# Mutational analysis of a nanobody designed against GroES

The binder covers a patch of beta strands and neighbouring loops on the co-chaperonin GroES, where lysines and glutamates lie among aliphatic side chains. It is a 122-residue nanobody, and numbering runs sequentially along each chain rather than following an antibody scheme.

Target sequence: MSDQATTLKIKPLGDRILVKREEEASTARGGIILPDTAKKKQDRAEVLALGTGKKDDKGQQLPFEVQVGNIVLIDKYSGQELTVEGEEYVIVQMSEVIAVLQ

Starting design: QVQLQESGGGSVQAGGSLTLSCAASGYTFSDHVMGWFRQAPGKENEGVAAISAKGGHTTYADSVKGRFTISRDNAKDTVYLRMNSLKPEDTAIYYCASLSQFSLEEEDVDYWGQGTQVTVSS

Predicted structure:
């Protein structure tokens, strides 16, 4: 059986969001390919999915401060990292988002 | 009114190449994940490829990895599917889709295109 549905559906819970950090270019000065161990973590990430949300004291759904497709700043070492099919993702809480880039 | 209009479908011989395009209107295209789905005769709809809203990240079904490439041009509100090394098994109606999140799951589709037929003959 070689045909599998291989995309893991990741659904953040609460005020968490799923993001993916931008990658440093594979080529640096003079066209040299950087190995993975030399690449720095980026502080910018694209929002890929929003969590289920939180409610306020009155039971009303609090809106997220970001949307799918935003580029956000997060701390370089914040969030829960996970790997799916060789791709790295990060789950962060809304409080760990520093800014939305326009 | 969100509209997704596919083009570029047709008939090709096995081993050939074809590029599909999907023009979007009626919403802010660059804020939305886009994908391609297909339905072959007698089979269920399957996700083929998806691309993140800003174009930095892509994912593919295992059956098309290495042969198909999804891309987007957010200045033209258009998503593309470059299909190389086509096989008779790729024969299907291909649908452009706008998704609520980065996935290949039909349940995450908010808007569908009308579909374009791709036929690969041996």
């Amino acid at each position: 059986m070689s045909d599998q549905a291989t995309t893991l559906k990741i659904k953040p819970l609460g005020d968490r969001i799923l993001v993916k950090r931008e990658e440093e270019a594979s080529t640096a000065r003079g066209g040299i390919i950087l190995p993975d161990t030399a690449k720095k973590k980026q502080d910018r990430a694209e929002v890929l999915a929003l969590g289920t949300g939180k409610k306020d004291d009155k039971g009303q759904q609090l809106p997220f401060e970001v949307q799918v497709g935003n580029i956000v700043l997060i701390d370089k070492y914040s969030g829960q990292e996970l790997t799916v099919e060789g791709e790295e993702y990060v789950i962060v809480q809304m409080s760990e988002v520093i800014a939305v880039l326009q | 009114q969100v509209q997704l209009q596919e083009s570029g479908g047709g008939s090709v011989q096995a081993g050939g190449s074809l590029t599909l395009s999907c023009a979007a209107s009626g919403y802010t295209f660059s804020d939305h994940v886009m994908g391609w789905f297909r339905q072959a005769p007698g089979k269920e709809n399957e996700g083929v490829a998806a691309i993140s809203a800003k174009g930095g990240h892509t994912t593919y079904a295992d059956s098309v990895k290495g042969r198909f490439t999804i891309s987007r041009d957010n200045a033209k509100d258009t998503v593309y599917l470059r299909m190389n090394s086509l096989k008779p098994e790729d024969t299907a109606i291909y649908y452009c889709a706008s998704l609520s999140q980065f996935s290949l799951e039909e349940e995450d589709v908010d808007y569908w295109g009308q579909g374009t037929q791709v036929t690969v003959s041996s």

In the starting design, CDR2 gathers around target Glu46, while CDR3 lies against target Leu48 and Ala49 and forms salt bridges with target Lys9. Each candidate is built from and compared with the baseline, the best design so far. All structures and outcomes here are computed predictions, not laboratory measurements.

1. Owing to the mutations serine 52 to asparagine and glutamine 101 to serine, the complex is predicted to weaken greatly. In the baseline, Ser52 of CDR2 hydrogen-bonds to target Glu46, and Gln101 of CDR3 rests against target Ala49. The candidate has no reliable binding geometry. Asparagine may be too long for one site or serine too short for the other, but the effects cannot be separated.

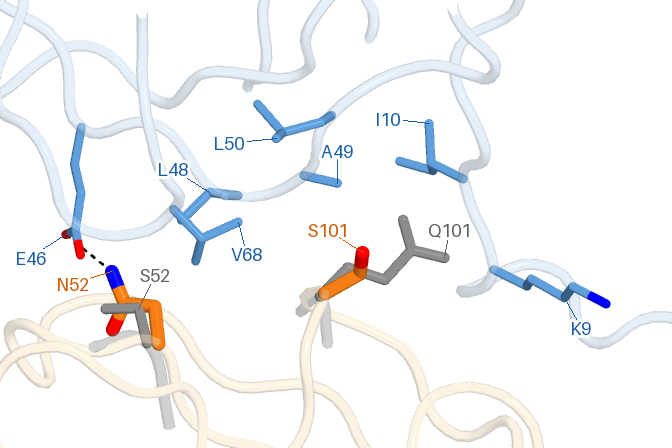
Binder serine 52 to asparagine and glutamine 101 to serine, with old side chains gray, new ones orange and target residues, including Glu46 and Ala49, blue. These views use one predicted model apiece and draw its polar contacts as dashes; the text follows the consensus of the predictions, so the two can differ.

2. With histidine 57 to lysine in place, the binder is predicted to fall far below the baseline. His57 of CDR2 sits against target Lys20 and Glu46, whereas the mutant cannot be placed with confidence. A flexible cation may be a poor substitute for a flat ring beside a target lysine.

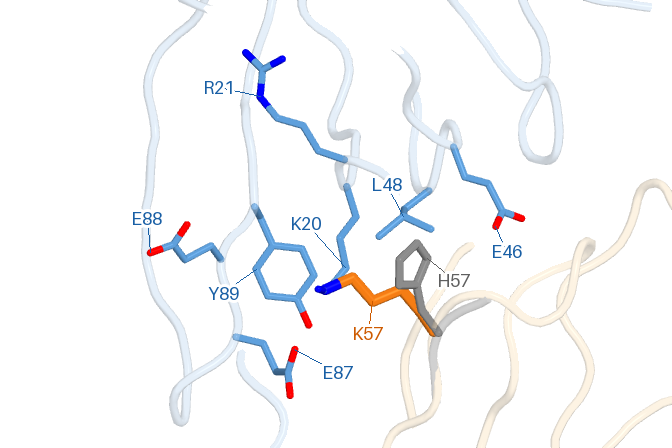
Binder histidine 57 to lysine, overlaid on the baseline pose near target Lys20, Arg21 and Glu46.

3. It would seem that mutating serine 100 to phenylalanine and glutamine 101 to tyrosine leaves predicted affinity much lower. In the baseline CDR3, Ser100 grazes target Val68 and Gln101 contacts target Ala49. Two adjacent aromatic rings may crowd this region, although the new contacts are too uncertain to show it.

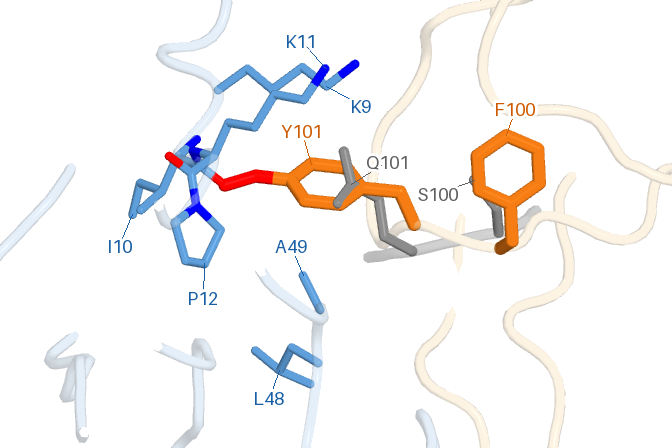
Binder serine 100 to phenylalanine and glutamine 101 to tyrosine, with target Lys9, Leu48 and Ala49.

4. With aspartate 31 to serine and glutamine 101 to proline, this binder is expected to grip the target far less well. Asp31 of CDR1 only brushes target Val68, while binder Gln101 meets target Ala49. No dependable arrangement emerges for the candidate. Proline could distort CDR3, but its effect is not isolated.

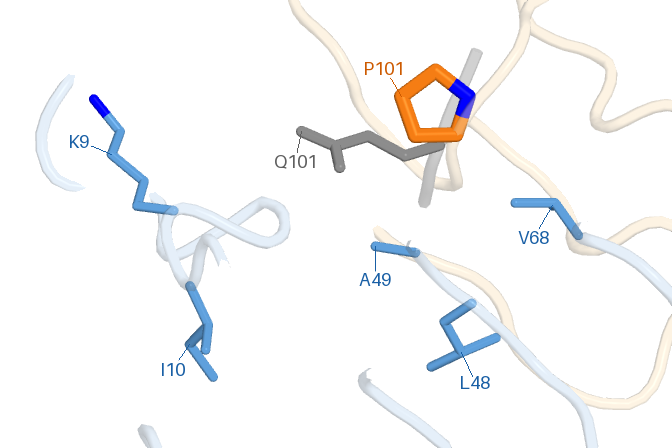
Binder glutamine 101 to proline, with target Leu48, Ala49 and Val68.

5. Owing to valine 33 to serine and leucine 104 to glycine, the modelled complex weakens sharply. Val33 of CDR1 makes marginal contact with target Val68, and Leu104 of CDR3 leans on target Thr7. Both mutations remove hydrophobic bulk that may support the loops, and the resulting pose is uncertain.

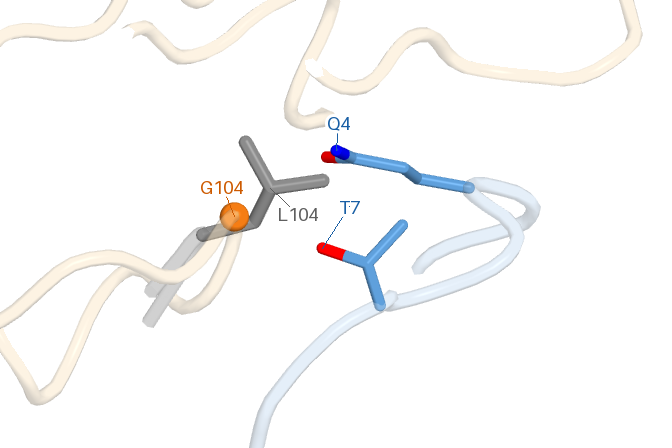
Binder leucine 104 to glycine, with target Gln4 and Thr7.

6. With glycine 56 to aspartate in place, the binder is predicted to underperform the baseline by a wide margin. Gly56 of CDR2 lies just within reach of target Glu46, and the mutant has no trustworthy placement. The added carboxylate may repel that glutamate, or the loop may need the backbone freedom of glycine.

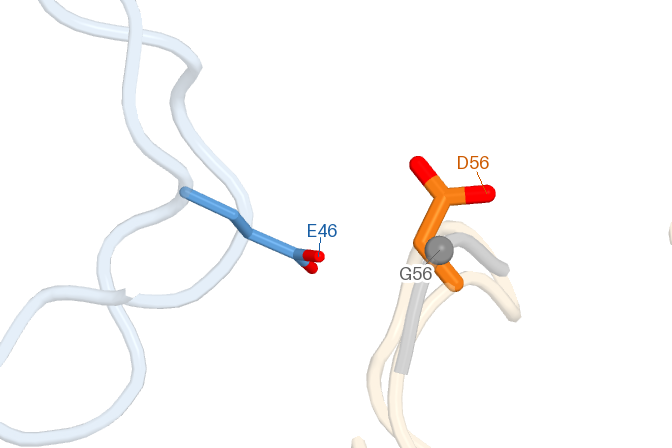
Binder glycine 56 to aspartate, with target Glu46.

7. It would seem that glutamine 101 to glutamate leaves predicted affinity higher. Glu101 of CDR3 keeps the contact with target Ala49 and adds salt bridges to target Lys9 and Lys11. Glutamate has nearly the shape of glutamine, so it plausibly supplies complementary charge while preserving the fit. Binder Leu104 loses its contact with target Thr7, apparently a tolerable cost. This candidate becomes the baseline.

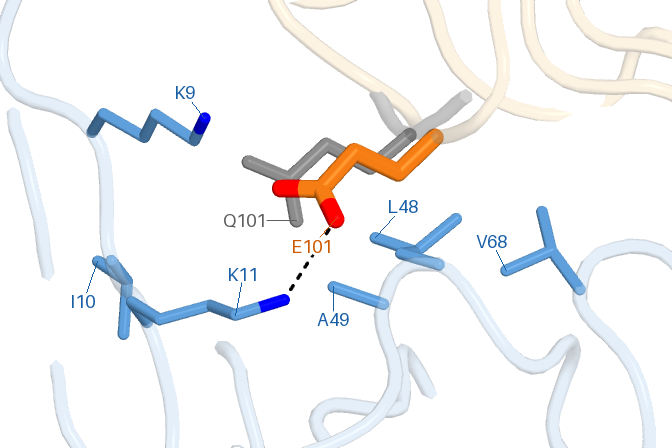
Binder glutamine 101 to glutamate, with target Lys9, Lys11 and Ala49.

8. With aspartate 31 to histidine and histidine 57 to aspartate, the binder has a weaker predicted grip. Baseline Asp31 skims target Val68 and Gly69, while baseline His57 lies against target Lys20 and Glu46. The new contacts are unresolved. Aspartate at position 57 gives up the ring and may repel target Glu46, though the CDR1 mutation could also contribute.

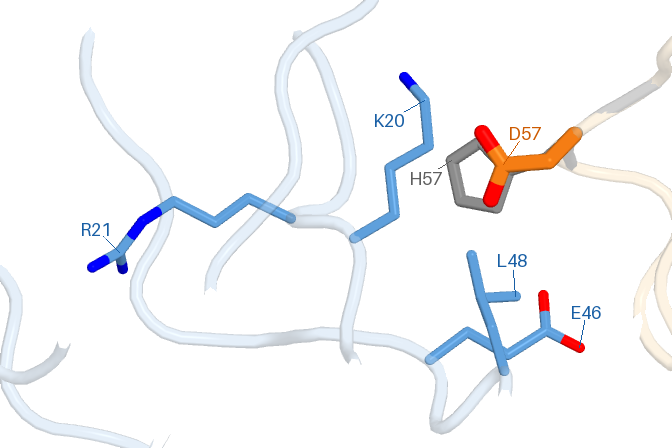
Binder histidine 57 to aspartate, overlaid on the baseline pose near target Lys20, Arg21 and Glu46.

9. Owing to serine 52 to glycine and alanine 53 to leucine, the complex is computed to be much weaker. Both original CDR2 residues hydrogen-bond to target Glu46, with Ala53 using its backbone. The candidate lacks a credible pose. Removing the hydroxyl, adding bulk beside it, or both may disrupt these bonds.

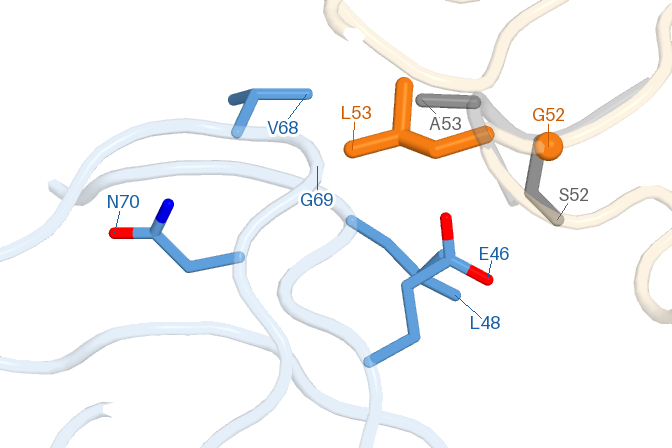
Binder serine 52 to glycine and alanine 53 to leucine, overlaid on the baseline pose near target Glu46, Leu48 and Val68.

10. With aspartate 108 to glycine in place, the binder is predicted to trail far behind the baseline. Asp108 of CDR3 forms a salt bridge with target Lys9, and without it the binding mode becomes uncertain. Binder Glu101 and Glu107 pair with the same lysine in the baseline but seem unable to compensate. Glycine may also loosen the loop.

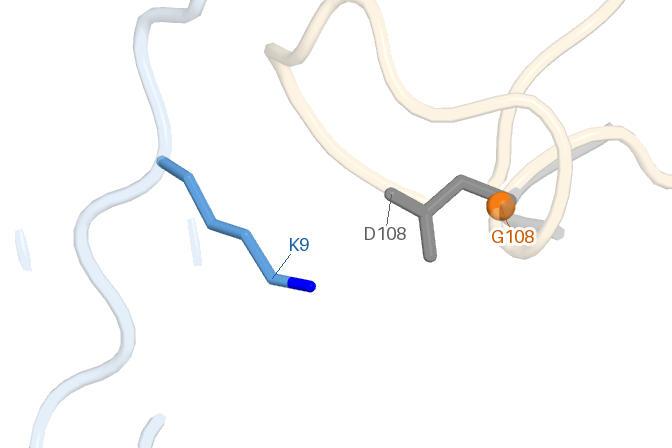
Binder aspartate 108 to glycine, with target Lys9.

11. It would seem that histidine 57 to phenylalanine lowers the modelled affinity. The new CDR2 ring lies against target Lys20 and Glu46 just as the old one does, so the contacts do not explain the loss. The polar nitrogens of histidine may suit these charged surroundings better than a hydrocarbon ring.

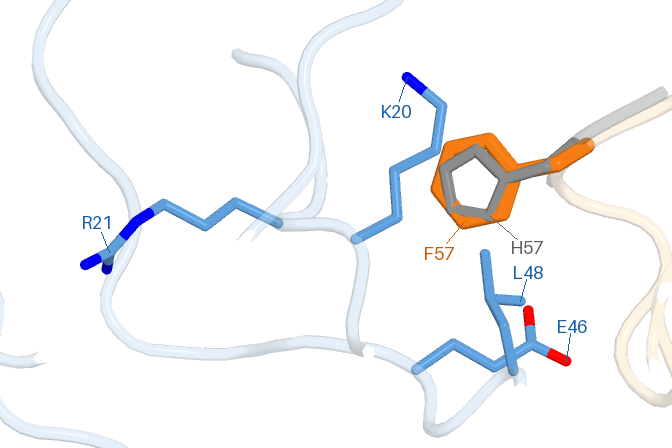
Binder histidine 57 to phenylalanine, with target Lys20, Arg21 and Glu46.

12. With lysine 54 to proline and phenylalanine 102 to proline, this binder is expected to hold the target much more weakly. Lys54 of CDR2 hydrogen-bonds through its backbone to target Glu46, bonds to the backbone of target Gly69 and rests on target Ile71. Phe102 of CDR3 pairs backbone to backbone with target Leu48. The candidate cannot be positioned reliably. Proline lacks an amide hydrogen and restricts the chain, so it could disturb either site.

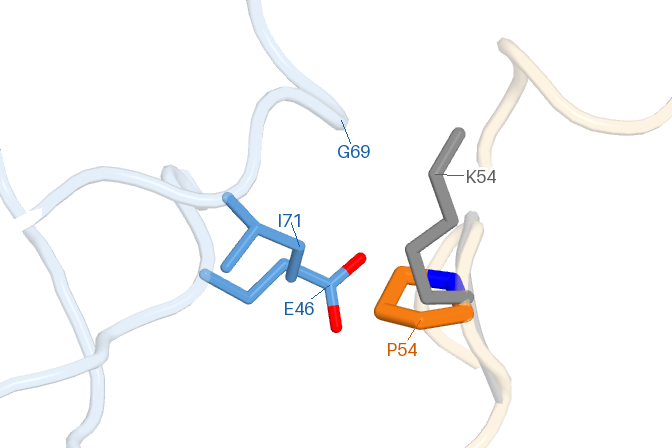
Binder lysine 54 to proline, overlaid on the baseline pose near target Glu46, Gly69 and Ile71.

13. Owing to glycine 55 to leucine and phenylalanine 102 to tyrosine, the complex is predicted to strengthen greatly. Gly55 of CDR2 hardly reaches target Glu46, whereas Leu55 settles against target Glu22, Glu46 and Ile71 and bonds to Glu46 through its backbone. Tyr102 of CDR3 retains the packing and backbone bond with target Leu48. Elsewhere, binder Leu104 regains contact with target Thr7, and binder His57 no longer rests on target Glu46. The added contacts suggest that leucine fills unused space, but neither mutation is tested alone. Both are carried into the new baseline.

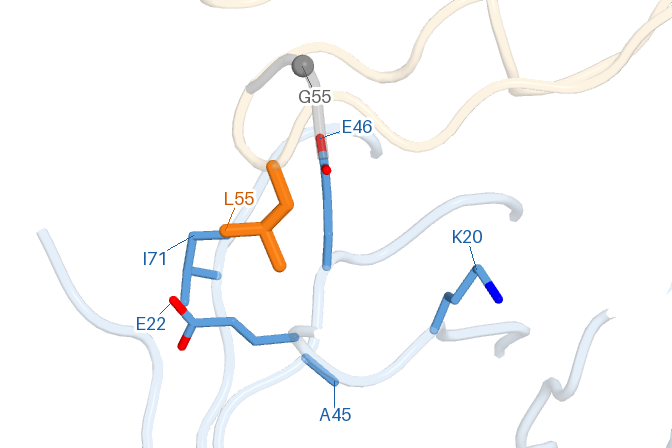
Binder glycine 55 to leucine, with the two designs overlaid near target Glu22, Glu46 and Ile71.

14. With lysine 54 to glutamine and leucine 55 to aspartate in place, predicted binding drops far below the baseline. Both original CDR2 residues contact target Glu46 and Ile71, while their replacements have no well-defined contacts. The pair removes a positive charge and exchanges a hydrophobic side chain for an acid, probably a poor match for target Glu22 and Glu46.

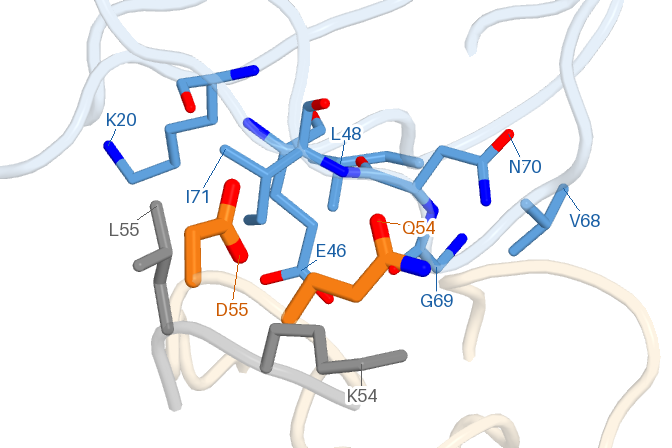
Binder lysine 54 to glutamine and leucine 55 to aspartate, overlaid on the baseline pose near target Glu46, Gly69 and Ile71.

15. It would seem that aspartate 31 to asparagine leaves predicted affinity about where it was. Either CDR1 residue only grazes target Val68 and Gly69, suggesting that the negative charge matters little here. Binder Tyr60 gains a backbone hydrogen bond to target Thr7 without evident benefit. The mutation is not retained.

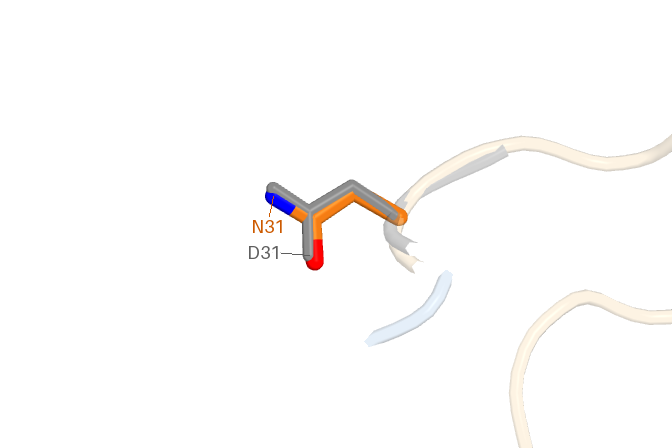
Binder aspartate 31 to asparagine, with no target residue close enough to be drawn.

16. With serine 52 to tyrosine and leucine 104 to serine, the modelled grip is far weaker. In the baseline, Ser52 hydrogen-bonds to target Glu46 and Leu104 contacts target Thr7. Tyrosine may be too large for the CDR2 site and serine too small for the CDR3 contact, but the pose is uncertain and neither effect is isolated.

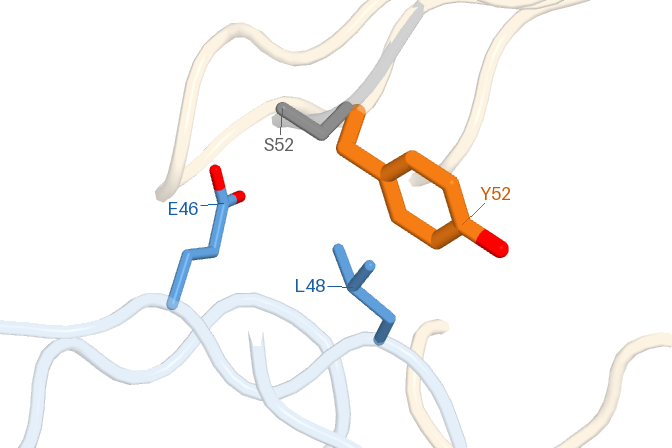
Binder serine 52 to tyrosine, overlaid on the baseline pose near target Glu46 and Leu48.

The best design is candidate 13, which carries glycine 55 to leucine, glutamine 101 to glutamate and phenylalanine 102 to tyrosine. It is predicted to bind far better than the starting design, with a confidently modelled interface.

Final design: QVQLQESGGGSVQAGGSLTLSCAASGYTFSDHVMGWFRQAPGKENEGVAAISAKLGHTTYADSVKGRFTISRDNAKDTVYLRMNSLKPEDTAIYYCASLSEYSLEEEDVDYWGQGTQVTVSS

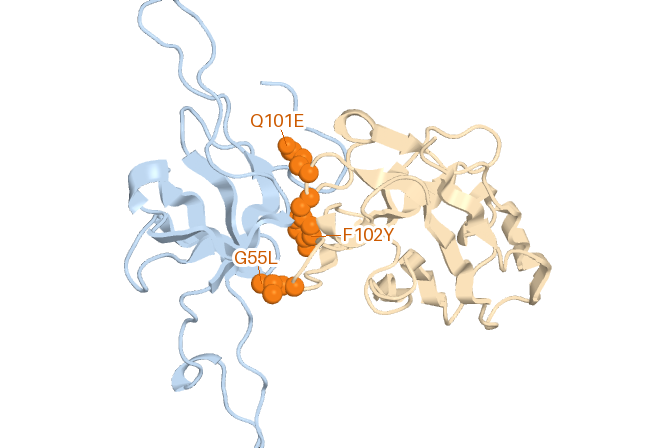
The whole final complex, with the target pale blue, the binder pale orange and side chains that differ from the start as orange spheres.

The predictions favor a binder that holds GroES with both CDR2 and CDR3. In CDR2, Ser52 and the backbones of residues 53 to 55 hydrogen-bond to target Glu46, while the long side chains of Lys54 and Leu55 cover target Ile71. Binder position 57 prefers histidine to lysine or phenylalanine, and in the final design it hydrogen-bonds to the backbone of target Lys20 and Arg21.

In CDR3, the predictions favor acids facing the target lysines: Glu101 pairs with target Lys9 and Lys11, and binder Glu107 and Asp108 also engage Lys9. An aromatic residue at binder position 102 lies against target Leu48, with their backbones paired. The predictions disfavor removing binder Asp108 or adding acids to CDR2 near target Glu46. On the less direct evidence of paired mutations, they also discourage prolines at the interface, bulky residues at binder positions 52, 53, 100 and 101, and shortening binder Leu104.